Biochemist: The target is the ParE toxin of the parDE type II toxin-antitoxin system from Algoriphagus.

Target sequence: MEFVWTYNASEEYIQILEYLEKKWSLRVANKFVQDVDEKLELLLTNYYTFQKVEEKKVQKFLINKHITLFYLVEGKKIVLLHFWNNSQDPNKLSL

Starting antibody Fv, numbered sequentially along each chain: VH: EVQLVESGGGLVKPGGSLKLSCAASGFNIEDYAMSWVRQTPEKRLEWVAMIRALTGYTYYPDSVKGRFTISRDNAKNTLYLQMSSLRSEDTAMYYCARAMYPYYFDYWGQGTLVTVSA VL: DIQMTQSPASQSASLGESVTITCLASQTIDKYLAWYQQKPGKSPQLLIYAASKLADGVPSRFSGSGSGTKFSFKISSLQAEDFVSYYCQQSYDYPLTFGGGTKLEIK

Structural biologist: Every structure and outcome here is a computed prediction, not a laboratory measurement.

Biochemist: What does swapping light Tyr32 to Phe in CDR-L1 do?

Structural biologist: The modelled interface improves, and this mutant becomes the running best. Tyr32 hydrogen-bonds to the backbone of target Asn30 and rests against that residue. Phe gives up the bond but packs against both Asn30 and Gln34, suggesting that the ring matters more than its hydroxyl. Elsewhere, heavy Tyr101 gains contact with target Ile14, while heavy Arg52 loses its salt bridge to Glu18 and heavy Tyr59 leaves Lys22.

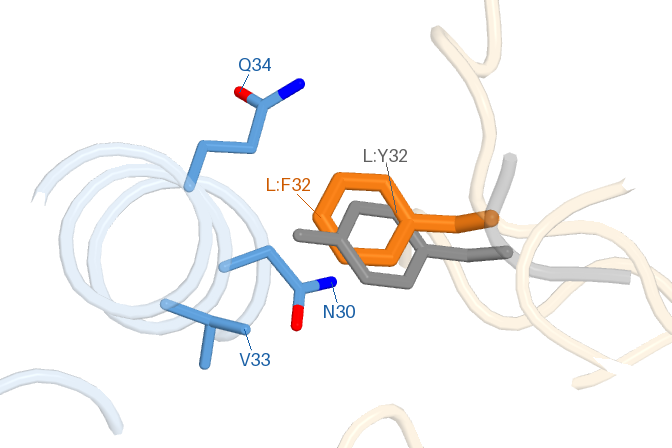
Light Tyr32 to Phe, with the old side chain gray, the new one orange, and target Asn30, Val33 and Gln34 blue. Each close-up shows one of several predicted models, with close polar atoms joined by dashes; a bond that most other predictions lack is treated as absent in the text.

Biochemist: What about heavy Tyr59 to Pro, heavy Tyr103 to Arg and light Asp30 to Glu together?

Structural biologist: That mutant ranks worse. In CDR-H2, Pro59 loses the tyrosine's packing against target Glu21. In CDR-H3, Arg103 still meets Leu26 but drops the hydrogen bond to Glu21, and in CDR-L1, Glu30 only grazes Gln34, where Asp packs. Weaker engagement of Glu21 may be the cost, though no swap is isolated.

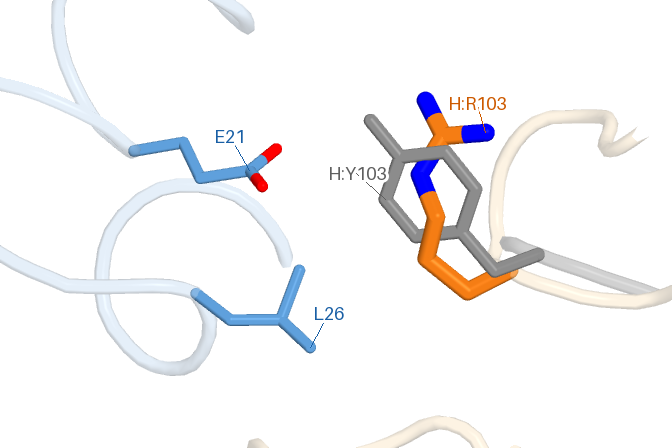
Heavy Tyr103 to Arg, beside target Glu21 and Leu26.

Biochemist: And heavy Thr55 to Ser in CDR-H2?

Structural biologist: Predicted affinity is essentially unchanged, so Thr stays. Both residues hydrogen-bond to target Glu18 through backbone and hydroxyl. Ser loses some packing there, so threonine's methyl appears dispensable.

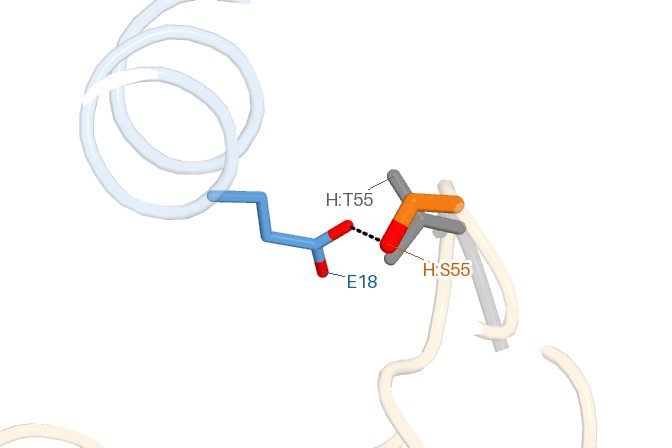
Heavy Thr55 to Ser, beside target Glu18.

Biochemist: Suppose that swap comes with heavy Leu54 to Asn and heavy Tyr57 to Asp in the same loop.

Structural biologist: This is predicted to destabilize the complex. Asp57 adds a salt bridge to target Lys22, but Asn54 loses leucine's packing against Ile14 and Gln15, and Ser55 keeps only its backbone bond to Glu18. Since Ser55 alone is neutral, the other swaps are the likelier cause, perhaps through lost hydrophobic contact.

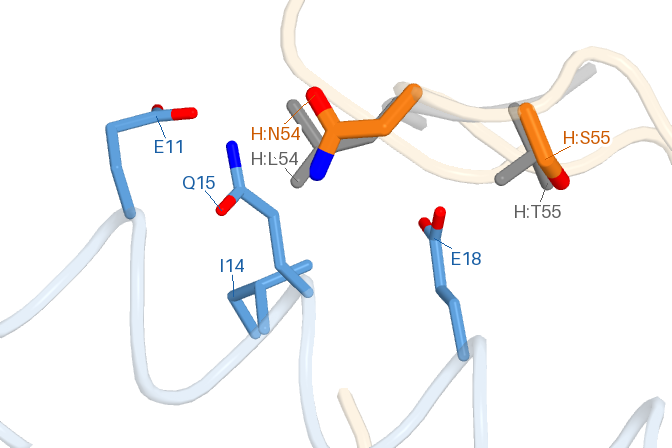
Heavy Leu54 to Asn and Thr55 to Ser, with target Glu11, Ile14, Gln15 and Glu18.

Biochemist: How do heavy Tyr101 to Arg in CDR-H3, with light Tyr92 to Leu and light Asp93 to Leu in CDR-L3, fare?

Structural biologist: They rank far worse, and the antibody can no longer be placed reliably. In the running best, Tyr101 lies against target Ile14 and Leu17, Tyr92 packs against Arg27 and bonds to Asn30 through its backbone, and Asp93 brushes Leu26 and Arg27. Leucines may suit the charged Arg27 poorly, but the blame cannot be divided.

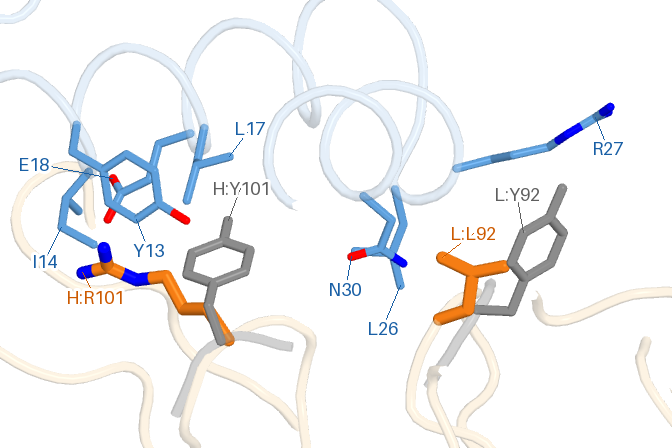
Heavy Tyr101 to Arg and light Tyr92 to Leu, laid onto the earlier design's pose near target Ile14, Leu17, Arg27 and Asn30.

Biochemist: What happens with just light Tyr92 to Phe?

Structural biologist: It ranks about the same and is not kept. Phe preserves the packing against target Arg27 and the backbone bond to Asn30, so the hydroxyl seems to add little.

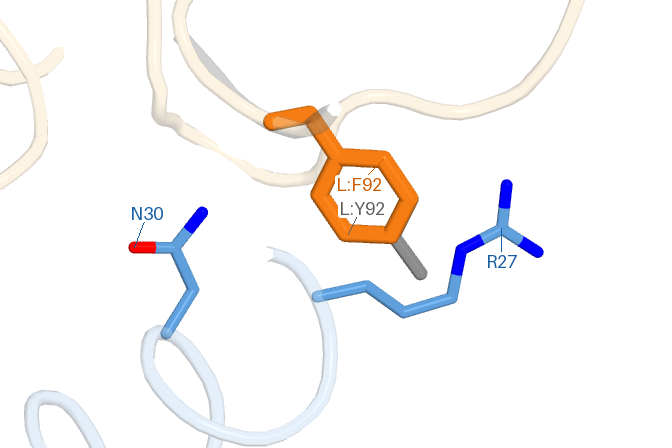
Light Tyr92 to Phe, beside target Arg27 and Asn30.

Biochemist: And light Tyr94 to Val, also in CDR-L3?

Structural biologist: Predicted affinity falls sharply. Tyr94 hydrogen-bonds to target Glu21 and packs against Glu21 and Leu26. Valine is short and has no hydroxyl, so it probably cannot do either job well, though no dependable pose emerges to show this.

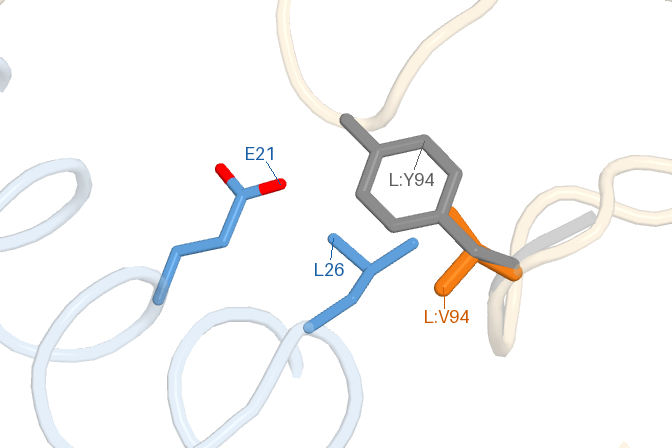
Light Tyr94 to Val, with target Glu21 and Leu26.

Biochemist: What does heavy Tyr101 to Gly do?

Structural biologist: The modelled interface holds level, and the running best stays. Glycine gives up the packing against target Ile14 and Leu17 and makes no lasting contact. Apparently the ring contributes less than its contacts suggest.

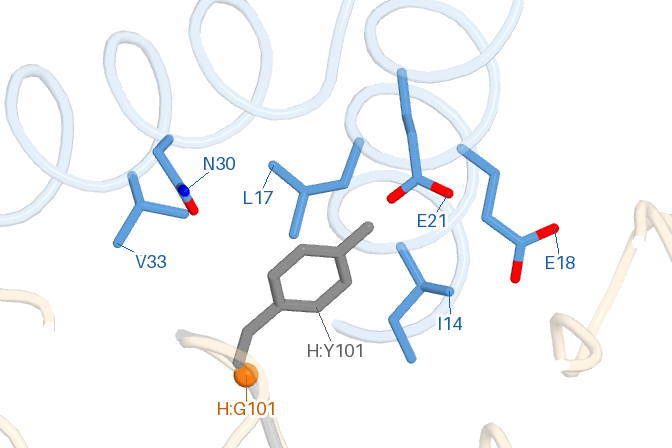
Heavy Tyr101 to Gly, near target Ile14, Leu17, Glu21 and Val33.

Biochemist: How about heavy Arg52 to Tyr in CDR-H2?

Structural biologist: That is expected to reduce affinity. Tyr still meets target Glu18, and replaces the salt bridge to Glu21 with a hydrogen bond and packing. Meanwhile heavy Tyr59 and light Tyr94 both lose their hold on Glu21, so the new ring may crowd out its neighbours.

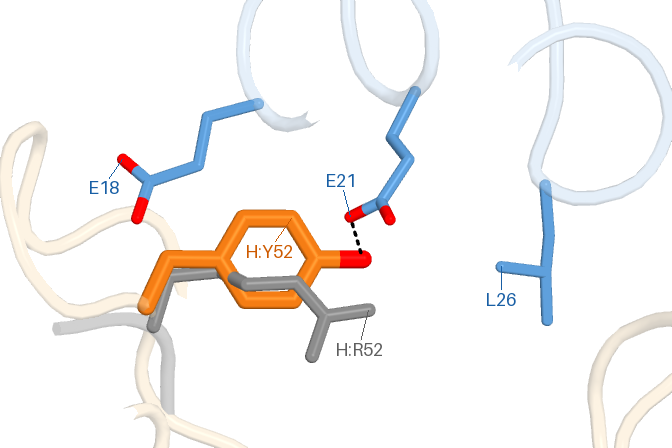
Heavy Arg52 to Tyr, with target Glu18, Glu21 and Leu26.

Biochemist: And light Tyr94 to Phe?

Structural biologist: The modelled interface deteriorates. The ring still packs against target Glu21 and Leu26, but the hydrogen bond to Glu21 is gone. Contacts at Glu18 shift too, with heavy Arg52 gaining a salt bridge and heavy Ala53 losing a backbone bond. Unlike the hydroxyls at light 32 and 92, this one seems to matter.

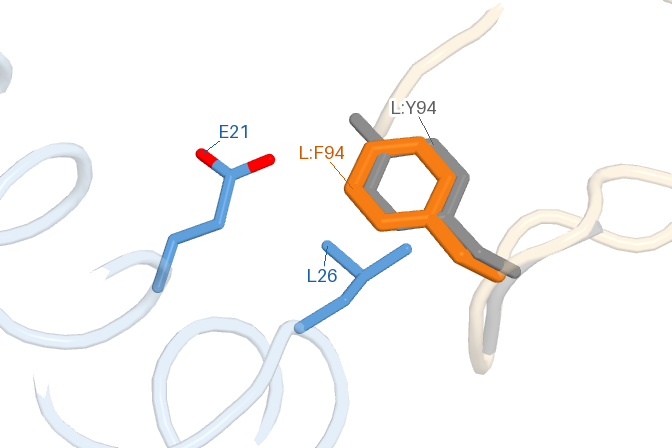
Light Tyr94 to Phe, beside target Glu21 and Leu26.

Biochemist: What comes of combining heavy Thr55 to Ser, heavy Tyr101 to Arg and light Tyr92 to Asp?

Structural biologist: The trio is predicted to stabilize the complex and becomes the running best. Ser55 keeps the hydrogen bonds to target Glu18. Arg101 leaves Ile14, stays against Leu17 and forms a salt bridge with Glu21. Asp92 trades packing and the Asn30 backbone bond for a salt bridge with Arg27. Light Lys53 also pairs with target Asp37, while heavy Tyr59 leaves Glu21. Complementary charges plausibly explain the gain, but no swap earns individual credit, and Arg101 also appears in a mutant that ranks far worse.

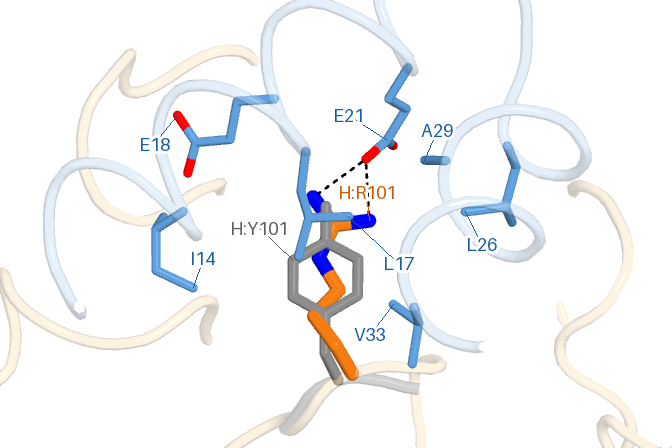
Heavy Tyr101 to Arg, near target Ile14, Leu17 and Glu21.

Biochemist: What about heavy Ala53 to Lys in CDR-H2?

Structural biologist: Predicted affinity falls. Lys keeps the backbone bond to target Glu18 and adds a salt bridge to Glu11, but light Lys53 loses its bridge to Asp37. The new pair may not repay that loss, although the contacts leave the cause uncertain.

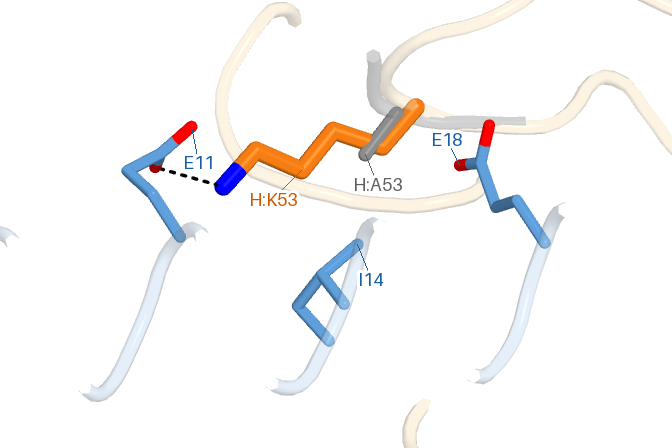
Heavy Ala53 to Lys, with target Glu11, Ile14 and Glu18.

Biochemist: And heavy Ser55 to Ala, heavy Arg101 to Lys and light Leu96 to Val?

Structural biologist: That mutant ranks far worse, with no trustworthy docking. Ala cannot make serine's side-chain bond to target Glu18, Lys may not reproduce arginine's fit against Leu17 and Glu21, and Val shortens a CDR-L3 residue that only skims Leu26. Any of these could contribute.

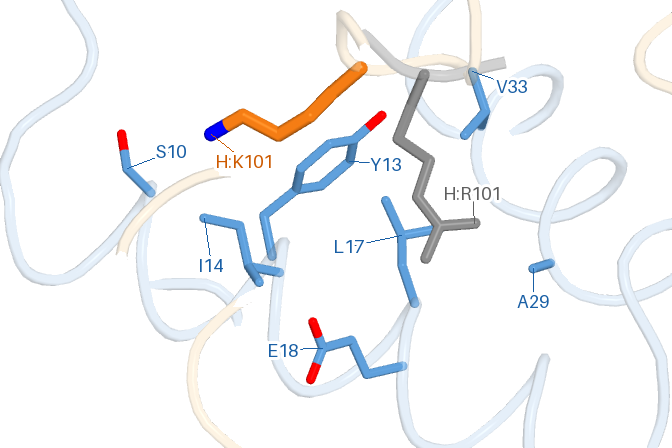
Heavy Arg101 to Lys, near target Ile14, Leu17 and Glu18.

Biochemist: How does light Asp30 to Asn fare?

Structural biologist: Predicted affinity holds steady, so Asp stays. Asn turns a glancing contact with target Gln34 into a hydrogen bond, and light Asp93 settles against Arg27. A bond at the rim may gain little over one with water.

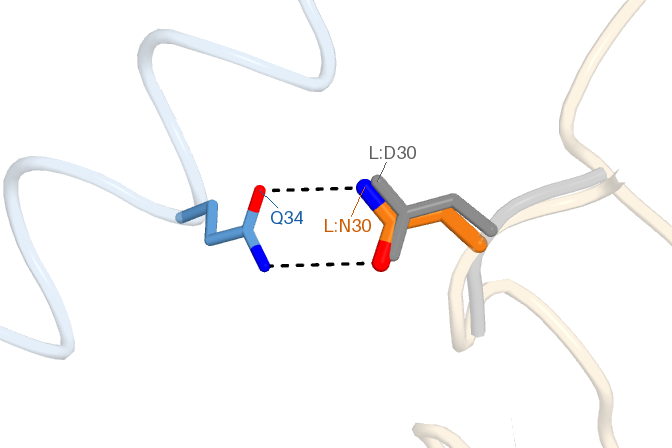
Light Asp30 to Asn, beside target Gln34.

Biochemist: What if heavy Asp31 to Asn joins light Phe32 to Tyr and light Asp92 to Tyr?

Structural biologist: The modelled interface deteriorates greatly, leaving no credible pose. Asp31, in CDR-H1, has no stable target contact to lose. The other swaps alter the ring against target Asn30 and Gln34 and remove the charge paired with Arg27. Yet both tyrosines occur in the starting design, which does dock, so their effect may depend on the surrounding residues.

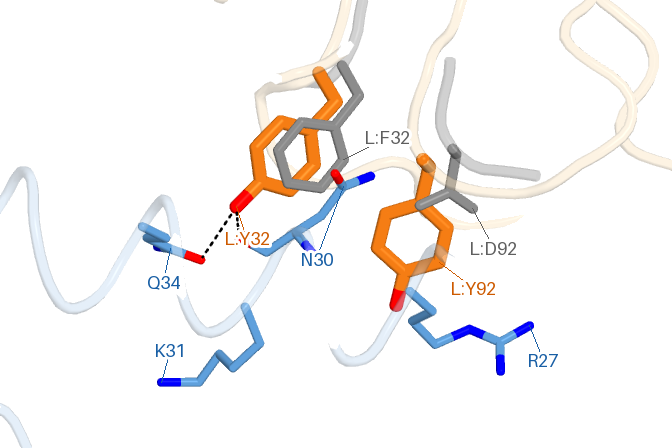
Light Asp92 to Tyr and Phe32 to Tyr, with target Arg27, Asn30, Lys31 and Gln34.

Biochemist: And heavy Arg52 to Ala?

Structural biologist: This is expected to enhance affinity, and it becomes the running best. Arg52 packs against target Glu18 and Glu21, bonds to the Glu18 backbone and forms a salt bridge with Glu21. Ala merely touches Glu18. However, heavy Tyr59 returns to Glu21 and light Asp92 gains a backbone bond to Arg27, though the bridge from light Lys53 to Asp37 goes. With heavy Arg101 already pairing with Glu21, a small residue may relieve crowding, which also fits the result with Tyr52.

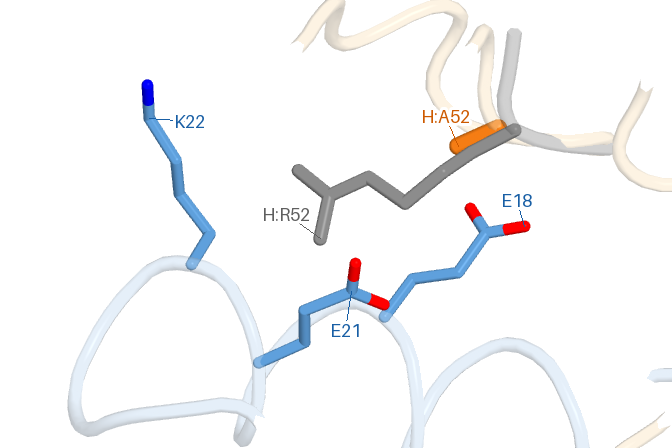
Heavy Arg52 to Ala, with target Glu18, Glu21 and Lys22.

Biochemist: What does light Tyr94 to Asp do?

Structural biologist: It ranks worse. Asp loses the hydrogen bond and packing at target Glu21 and scarcely reaches Leu26, although light Asp92 gains a backbone bond to Asn30. A short acid is probably a poor neighbour for both a glutamate and a leucine.

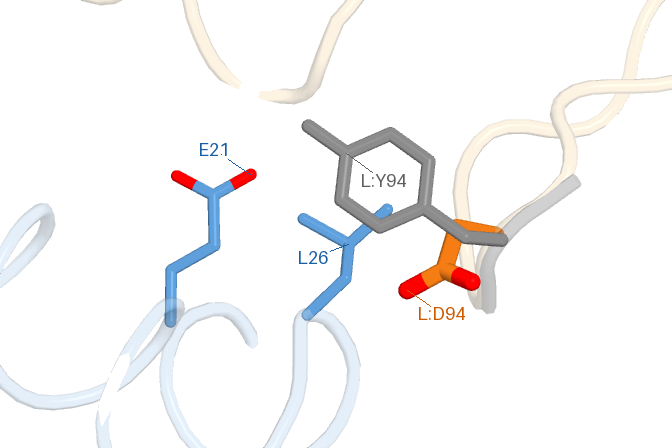
Light Tyr94 to Asp, with target Glu21 and Leu26.

Biochemist: Which design is best overall?

Structural biologist: The one carrying heavy Ala52, Ser55 and Arg101 with light Phe32 and Asp92. It ranks far better than the start, and its predicted interface is moderately confident.

Final sequence: VH: EVQLVESGGGLVKPGGSLKLSCAASGFNIEDYAMSWVRQTPEKRLEWVAMIAALSGYTYYPDSVKGRFTISRDNAKNTLYLQMSSLRSEDTAMYYCARAMRPYYFDYWGQGTLVTVSA VL: DIQMTQSPASQSASLGESVTITCLASQTIDKFLAWYQQKPGKSPQLLIYAASKLADGVPSRFSGSGSGTKFSFKISSLQAEDFVSYYCQQSDDYPLTFGGGTKLEIK

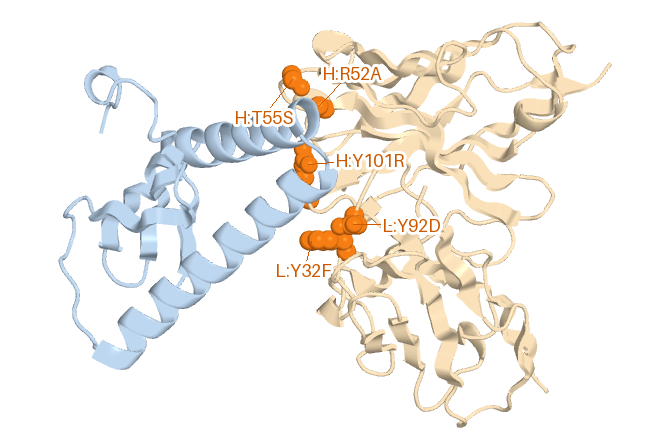
The whole final complex, with the target pale blue, the binder pale orange and side chains that differ from the start as orange spheres.

Biochemist: So what does this target want from a binder?

Structural biologist: The predictions favor a binder centred on the target's helical Glu21 and Leu26. Light 94 needs tyrosine's ring and hydroxyl, since Val, Phe and Asp all rank worse. Heavy Tyr103 engages the same pair, and heavy Tyr59 packs against Glu21.

On one side, the favored CDR-H2 offers target Glu18 backbone bonds and a small hydroxyl residue at heavy 55, with heavy Leu54 covering Ile14 and Gln15. On the other, light Phe32 lies against target Asn30 and Gln34. Heavy Arg101 facing Glu21 and light Asp92 facing Arg27 are favored as part of a combination, and with them in place, heavy 52 does better as Ala.

The predictions argue against Tyr at heavy 52, Lys at heavy 53, and assuming that another salt bridge or hydrogen bond must help. A new contact is worth judging by what its neighbours lose.